User: My target is the phosphocarrier protein HPr from Paenibacillaceae. How does the starting nanobody sit on it?

Target: MLTKTCVIQNPAGLHARPATMFVQKATSFSCDVNLIKGTKKINGKSIMGVMTLAAKKGDEIVLEVSGDNEAQALEELGAILESAKE

Starting nanobody: QVQLQESGGGLVQPGGSLRLSCAASGFGDENAVLSWVRQAPGEGREWVSSIIVEDDTAYYADSVKGRFTIARDNVKNTLYLLMDSLKSDDTAVYYCAKHTGDLKKGKLLVYWGQGTQVTVSS

This is the structural model for those sequences.
């Protein structure tokens, strides 16, 4: 299991489009993917879960990955969370 | 009150095609994400595809890319999933869902349908 604390950089936060991009990439990995914001822990492969975080620019999100290709999953998924791209 | 209703499921042979529909009153929220999610027997729910209402950008799980197409009709308020080249692994109950709300107001509303069964049998 690997973890990384990511700071949301997208000006609109982790809403509609970036949330959907995250879910699409997360589901390409067979490992477990979880996102933690404060006391909330959600399944990163669930569009409902990711949007429910209501993460905004500047929020700290802990990315937790466990299983096959967890190192690559951490790198690629972390990059999506920290992207400033809308 | 928003209700989602799926239709178009059925029994098909491998290699076959189906078109699923999801009708709902209240489609029109430009901030919405419309999704298809499926659940096979004994498994958790698996995200299949989403479309961003704002600009119709579509996203797909790798397992269905090139075989499934998500689309919507704004006039009829209908979401579609066109499924081609079906495999036995596609057997599941398919649900449509609408995610809508405003992050700054802390409101996220999620609406689910009752599901439609797709069975691909060899």
């Amino acid at each position: 299991m690997l973890t990384k604390t990511c700071v949301i950089q997208n000006p609109a936060g982790l809403h509609a489009r970036p949330a959907t991009m995250f879910v699409q990439k997360a589901t390409s990995f067979s490992c477990d993917v979880n996102l933690i914001k404060g006391t909330k822990k959600i399944n990163g492969k669930s569009i409902m879960g990711v949007m429910t975080l209501a993460a905004k620019k500047g929020d700290e999100i802990v990315l937790e990955v466990s299983g096959d290709n967890e190192a690559q999953a951490l790198e690629e998924l972390g990059a999506i969370l920290e992207s400033a791209k809308e | 009150q928003v209700q989602l209703q799926e239709s178009g499921g059925g029994l098909v042979q491998p290699g076959g095609s189906l078109r699923l529909s999801c009708a709902a009153s209240g489609f029109g929220d430009e901030n919405a994400v419309l999704s298809w999610v499926r659940q096979a027997p004994g498994e958790g729910r698996e995200w299949v595809s989403s479309i961003i209402v704002e600009d119709d950008t579509a996203y797909y799980a790798d397992s269905v890319k090139g075989r499934f197409t998500i689309a919507r009709d704004n006039v009829k308020n209908t979401l579609y999933l066109l499924m081609d080249s079906l495999k036995s692994d596609d057997t599941a109950v398919y649900y449509c869902a609408k995610h809508t709300g405003d992050l700054k107001k802390g409101k996220l509303l999620v609406y689910w349908g009752q599901g439609t069964q797709v069975t691909v049998s060899s």

Advisor: All structures and outcomes here are computational predictions, and none has been measured. Numbering runs sequentially along each chain, without an antibody scheme.

In the binder's CDR2, Glu54 and Asp55 form salt bridges with target Arg17, while Tyr59 lies against target Thr20, Met21 and Gln24. Framework Trp47 covers a neighbouring helical surface. Val33 in CDR1 meets target Ala16 and Met51, and CDR3 spreads over the target's hydrophobic Ile47, Met48 and Met51, reaching its loop residues His15 and Ala54.

User: What happens with Glu54→Phe and Leu108→Val in the binder?

Advisor: This design ranks lower than the start, which remains the incumbent. Phenylalanine cannot keep the salt bridge to target Arg17, and valine shortens a CDR3 side chain that rests on target Met51 and Thr52. Either could hurt, but there is no reliable pose to inspect.

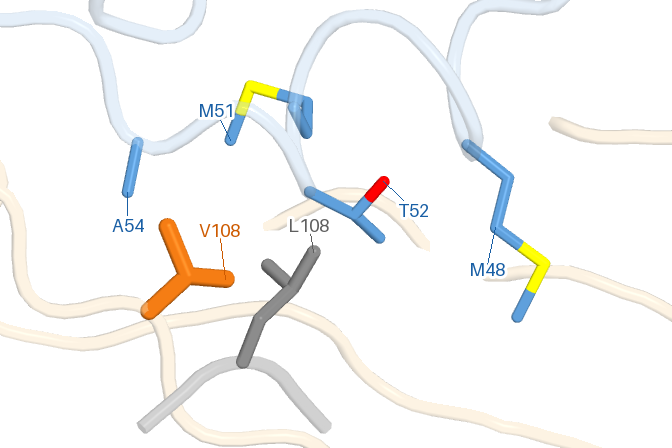
Leu108→Val beside target Met48, Met51 and Thr52, with the old side chain gray, the new one orange and target residues blue. Here and below, any dashes link polar atoms that lie close in one sampled model; the text follows the consensus of the predictions, so the two can differ.

User: And Glu30→Ile with Glu54→Pro?

Advisor: It scores below the incumbent. Glu30 in CDR1 has no persistent target contact, so the likelier cause is proline, which removes a charge facing target Arg17 and constrains the backbone. The binder's placement is uncertain, leaving that an inference.

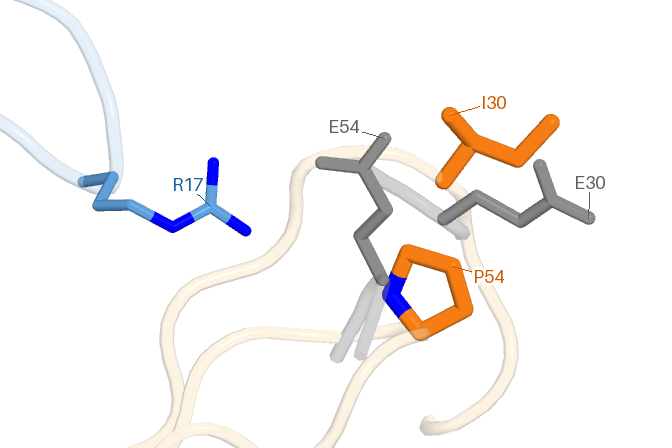
Glu54→Pro and Glu30→Ile overlaid on the earlier pose, with target Arg17.

User: What about Ile52→Leu with Glu54→Ile?

Advisor: The modelled interface deteriorates. Ile52 in CDR2 only grazes target Ala16, Arg17 and Thr20, and the new contacts cannot be trusted. Losing Glu54 is common to these designs, suggesting that its acid matters, though another change always accompanies it.

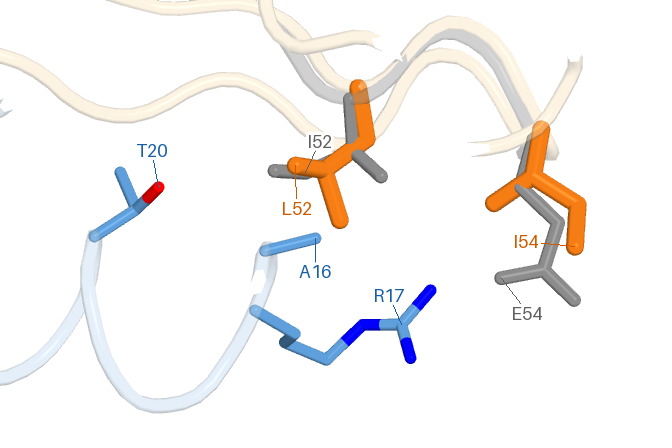
Ile52→Leu and Glu54→Ile overlaid on the earlier pose, with target Ala16, Arg17 and Thr20.

User: How do Leu103→Tyr and Leu108→Tyr fare?

Advisor: This design ranks higher and becomes the incumbent. In CDR3, Tyr103 keeps the contact with target His15 but gives up target Ala54. Tyr108 retains target Met51 and Thr52 and also reaches Met48. Aromatic rings pack well against methionine, which may explain the gain, although neither change is isolated.

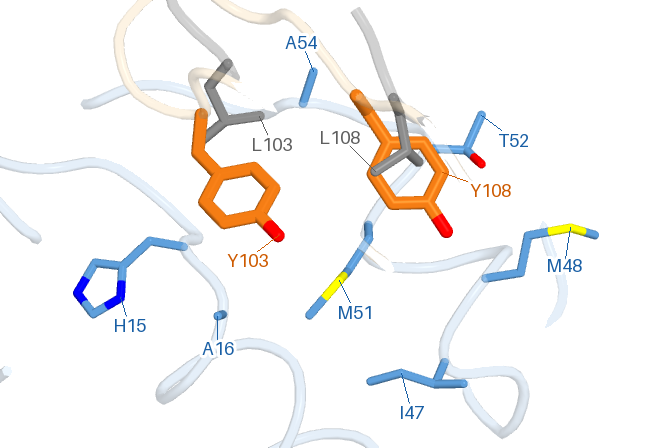
Leu103→Tyr and Leu108→Tyr among target His15, Met48, Met51, Thr52 and Ala54.

User: What does Tyr59→Trp do?

Advisor: It scores far below the incumbent. The binder's tyrosine lies along the helix bearing target Thr20, Met21 and Gln24, whereas tryptophan yields no dependable pose. The larger ring may not fit, or the hydroxyl may matter.

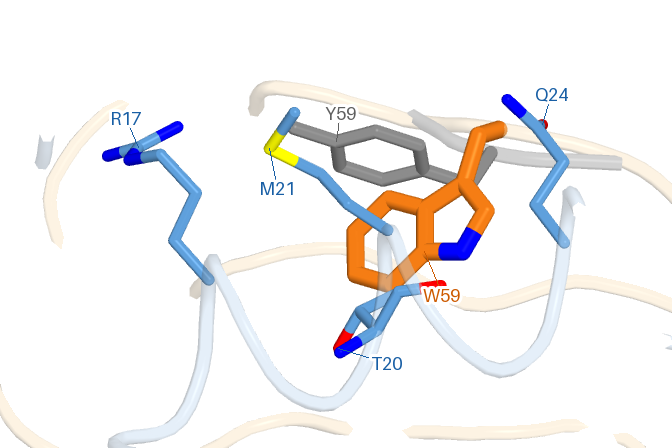
Tyr59→Trp overlaid on the earlier pose, with target Arg17, Thr20, Met21 and Gln24.

User: And Val33→Phe?

Advisor: The modelled interface improves, and Phe33 is carried forward. The ring keeps valine's contacts with target Ala16 and Met51 and extends to target Ile47, apparently filling hydrophobic space that valine leaves open. Binder His99 loses its packing against that isoleucine, while framework Ala61 and Asp62 settle against target Thr27, Asp62 adding a backbone hydrogen bond.

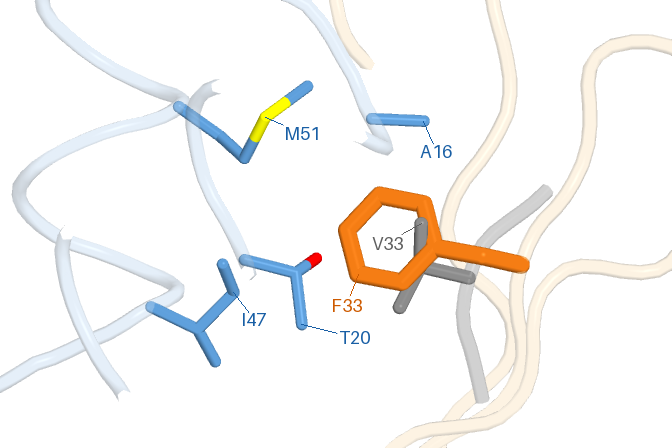
Val33→Phe beside target Ala16, Thr20, Ile47 and Met51.

User: What about Asp55→Glu?

Advisor: That ranks far lower. Aspartate pairs with target Arg17, and although glutamate keeps the charge, the binder can no longer be placed with confidence. The extra methylene probably upsets the geometry of the salt bridge or the loop.

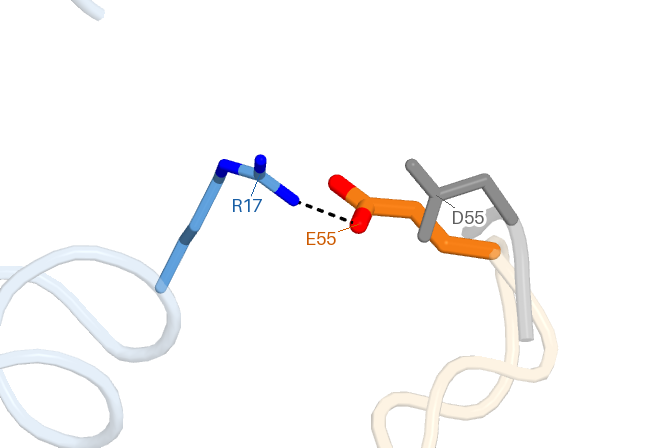
Asp55→Glu beside target Arg17.

User: How about Ile52→Leu with Tyr103→Leu?

Advisor: The modelled interface deteriorates sharply. In the incumbent, Ile52 rests against target Ala16 and Arg17, and Tyr103 against target His15 and Met51. Altered branching or the lost ring could disturb this packing, but the pose is too uncertain to tell.

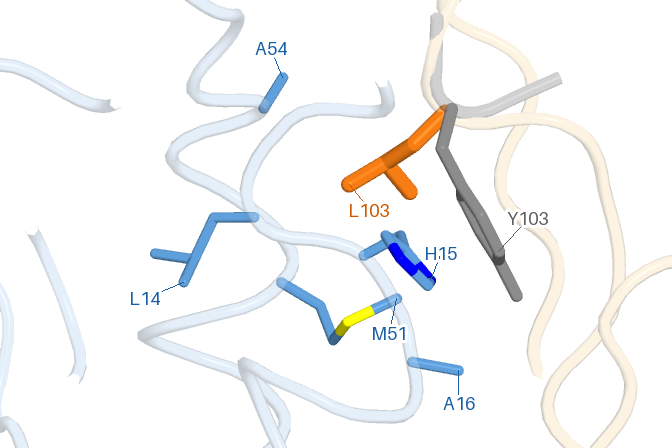
Tyr103→Leu near target His15, Met51 and Ala54.

User: What comes of Ala58→Pro with Gly106→Arg?

Advisor: This design scores above the incumbent and replaces it. Position 58 in CDR2 has no consistent target contact before or after. In CDR3, Gly106 merely brushes target Ala54, whereas arginine hydrogen-bonds to that residue's backbone, packs against it and target Lys56, and forms a salt bridge with target Asp59. These gains seem to outweigh the nearby positive charges of target Lys37 and Lys56. Binder Trp47 also picks up target Thr20.

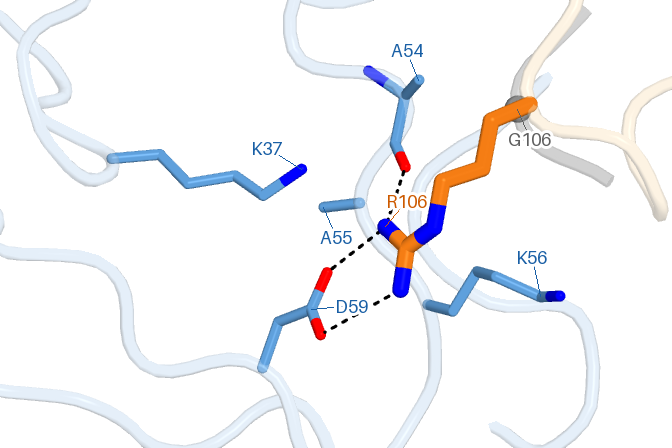
Gly106→Arg among target Lys37, Ala54, Lys56 and Asp59.

User: And Phe33→Val with Arg106→Asn?

Advisor: It ranks far lower. Valine falls short of target Ile47. Asparagine still touches target Lys56 but lacks arginine's salt bridge and hydrogen bond, and binder Lys104 loses its backbone hydrogen bond to that lysine. Both changes may contribute.

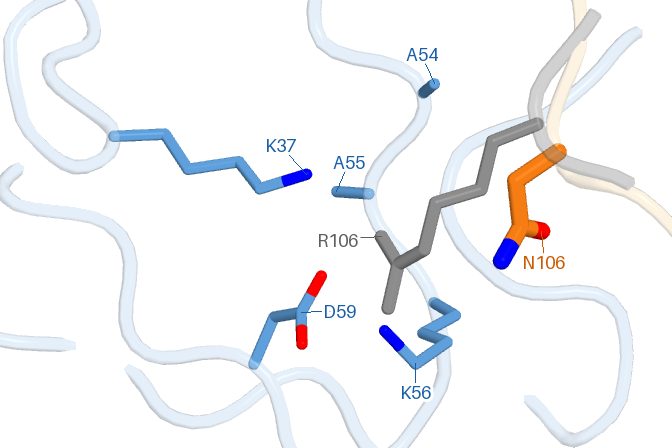
Arg106→Asn among target Lys37, Ala54, Lys56 and Asp59.

User: What if Phe33→Val comes with Tyr103→Ile?

Advisor: The result scores below the incumbent. Ile103 leaves target Met51 for a broader patch spanning target Gly13, Leu14, His15, Ala54 and Lys56. Meanwhile, Val33 again misses target Ile47, and the framework loses some of its contact with target Thr27. The added loop contacts apparently do not compensate.

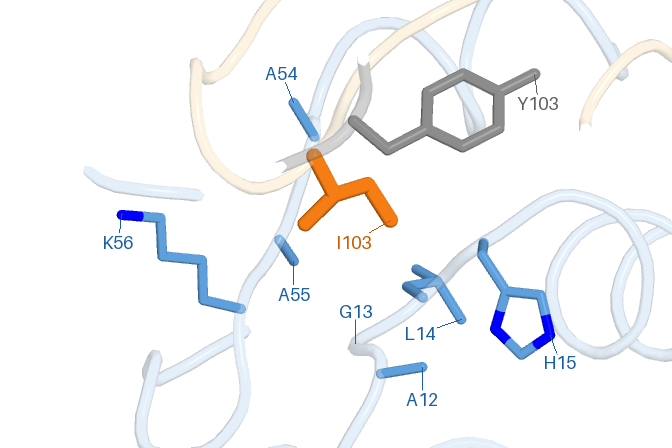
Tyr103→Ile among target Gly13, Leu14, His15, Ala54 and Lys56.

User: How does Asp55→Gly fare?

Advisor: It ranks far below the incumbent. Glycine removes the carboxylate facing target Arg17 and may loosen CDR2, and no convincing pose emerges. Together with the glutamate result, this suggests the position needs aspartate's particular shape as well as its charge.

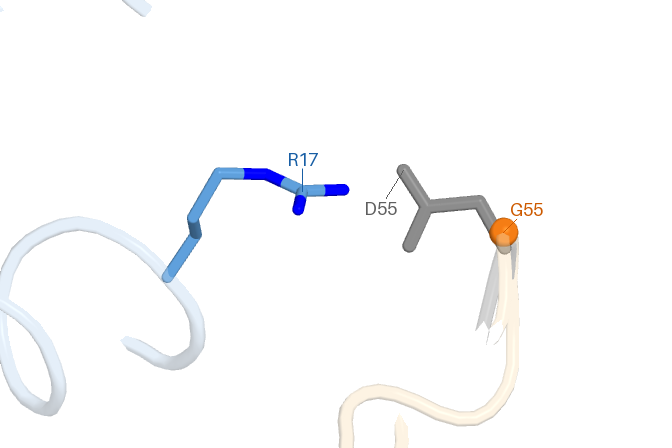
Asp55→Gly overlaid on the earlier pose, with target Arg17.

User: What about Glu54→Asp with Tyr108→Trp?

Advisor: The modelled interface deteriorates greatly. A shorter acid may struggle to reach target Arg17, and tryptophan may crowd target Met48 and Met51 where tyrosine fits. With paired changes and no trustworthy pose, the cause stays open.

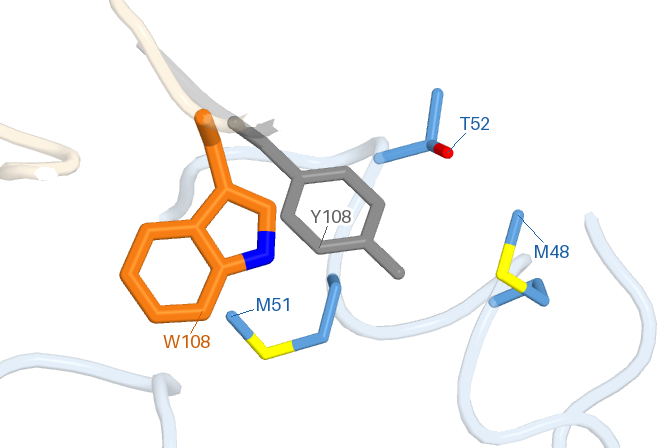
Tyr108→Trp overlaid on the earlier pose, with target Met48, Met51 and Thr52.

User: And Arg106→Asn alone?

Advisor: This scores far below the incumbent. The pose shifts, and asparagine holds none of arginine's contacts with target Ala54, Lys56 or Asp59. Binder Tyr103 also leaves target Met51, and binder Lys104 loses its hydrogen bond to target Lys56. This isolates position 106, where arginine's length and charge probably anchor CDR3.

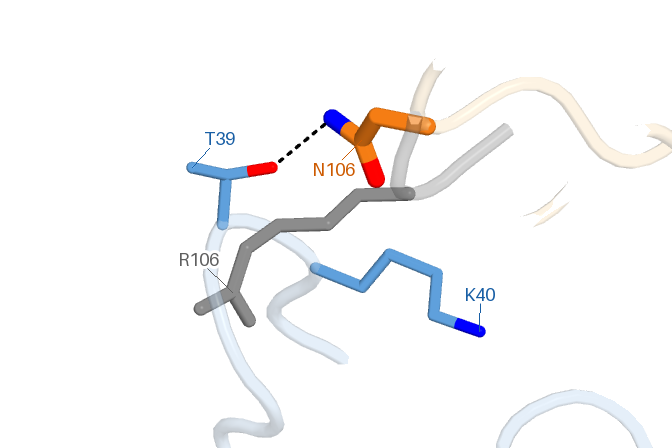
Arg106→Asn with the old binder overlaid on the new pose, near target Thr39 and Lys40.

User: What do Asp55→Glu and Val110→Tyr do together?

Advisor: The design ranks far lower. Asp55 pairs with target Arg17 and Val110 in CDR3 touches target Met48, but their replacements cannot be placed reliably. Since Asp55→Glu alone is very costly in an earlier design, this says little about tyrosine.

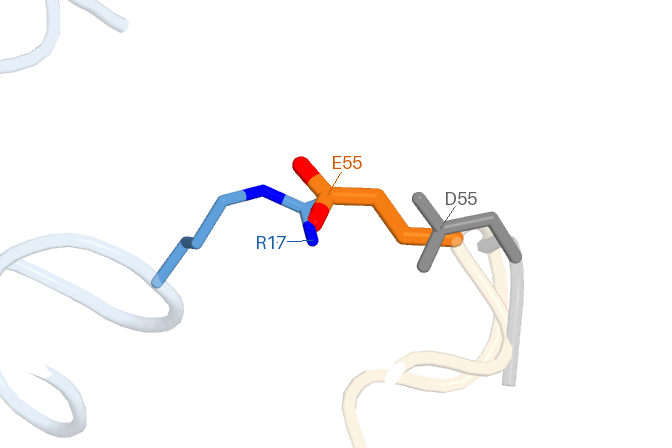
Asp55→Glu overlaid on the earlier pose, with target Arg17.

User: How about His99→Val with Arg106→Leu?

Advisor: The modelled interface deteriorates markedly. Val99 in CDR3 packs against target Met48, which histidine only skims, but binder Tyr108 loses that contact. Leu106 touches target Lys56, yet its nonpolar side chain cannot reproduce arginine's bonds to target Ala54 and Asp59. That loss plausibly contributes, as with asparagine.

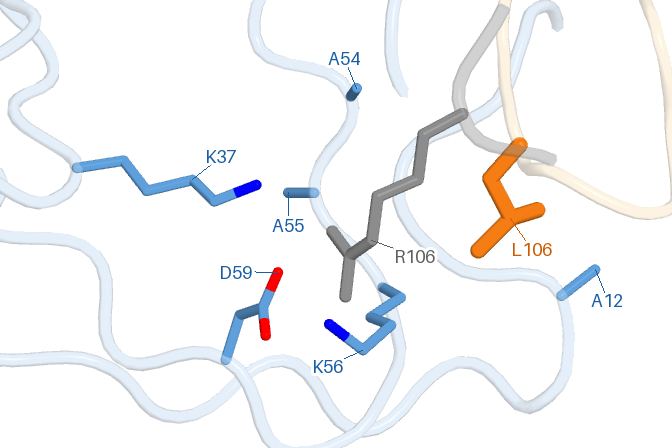
Arg106→Leu among target Lys37, Ala54, Lys56 and Asp59.

User: Which design is best overall?

Advisor: The incumbent, carrying Val33→Phe, Ala58→Pro, Leu103→Tyr, Gly106→Arg and Leu108→Tyr. It ranks far higher than the start, and its interface is predicted with confidence.

Final nanobody: QVQLQESGGGLVQPGGSLRLSCAASGFGDENAFLSWVRQAPGEGREWVSSIIVEDDTPYYADSVKGRFTIARDNVKNTLYLLMDSLKSDDTAVYYCAKHTGDYKKRKYLVYWGQGTQVTVSS

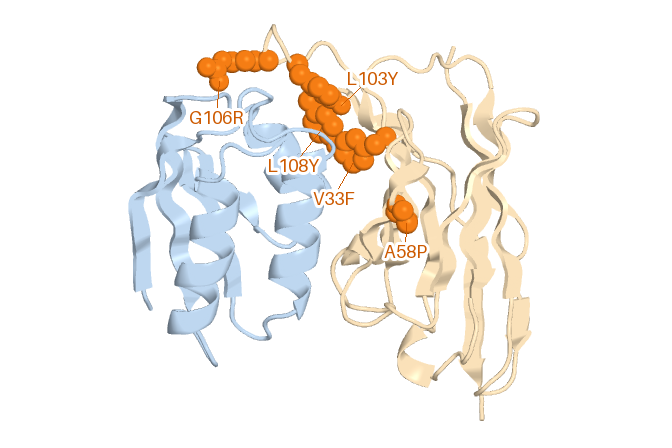
The final complex, with the target pale blue, the binder pale orange and side chains that differ from the start as orange spheres.

User: What does this target want from a binder?

Advisor: The predictions favor acids around target Arg17: specifically aspartate at binder position 55, and probably glutamate at 54. Along that helix they favor binder Tyr59 over tryptophan, with framework Trp47 and residues 60 to 62 extending the contact towards target Gln24 and Thr27.

Over target Ile47, Met48 and Met51, they favor aromatic packing. Binder Phe33 has direct support, while Tyr108 and Tyr103, which also meets target His15, are supported as a pair. At binder position 106 they favor arginine, which reaches target Asp59 and the backbone of target Ala54. Binder Pro58 has no demonstrated benefit of its own.

The predictions argue against removing or resizing the CDR2 acids, shrinking Phe33 to valine, or replacing Arg106 with a shorter, neutral side chain. Even a conservative change can rank far lower, so a side chain's reach deserves as much attention as its chemical class.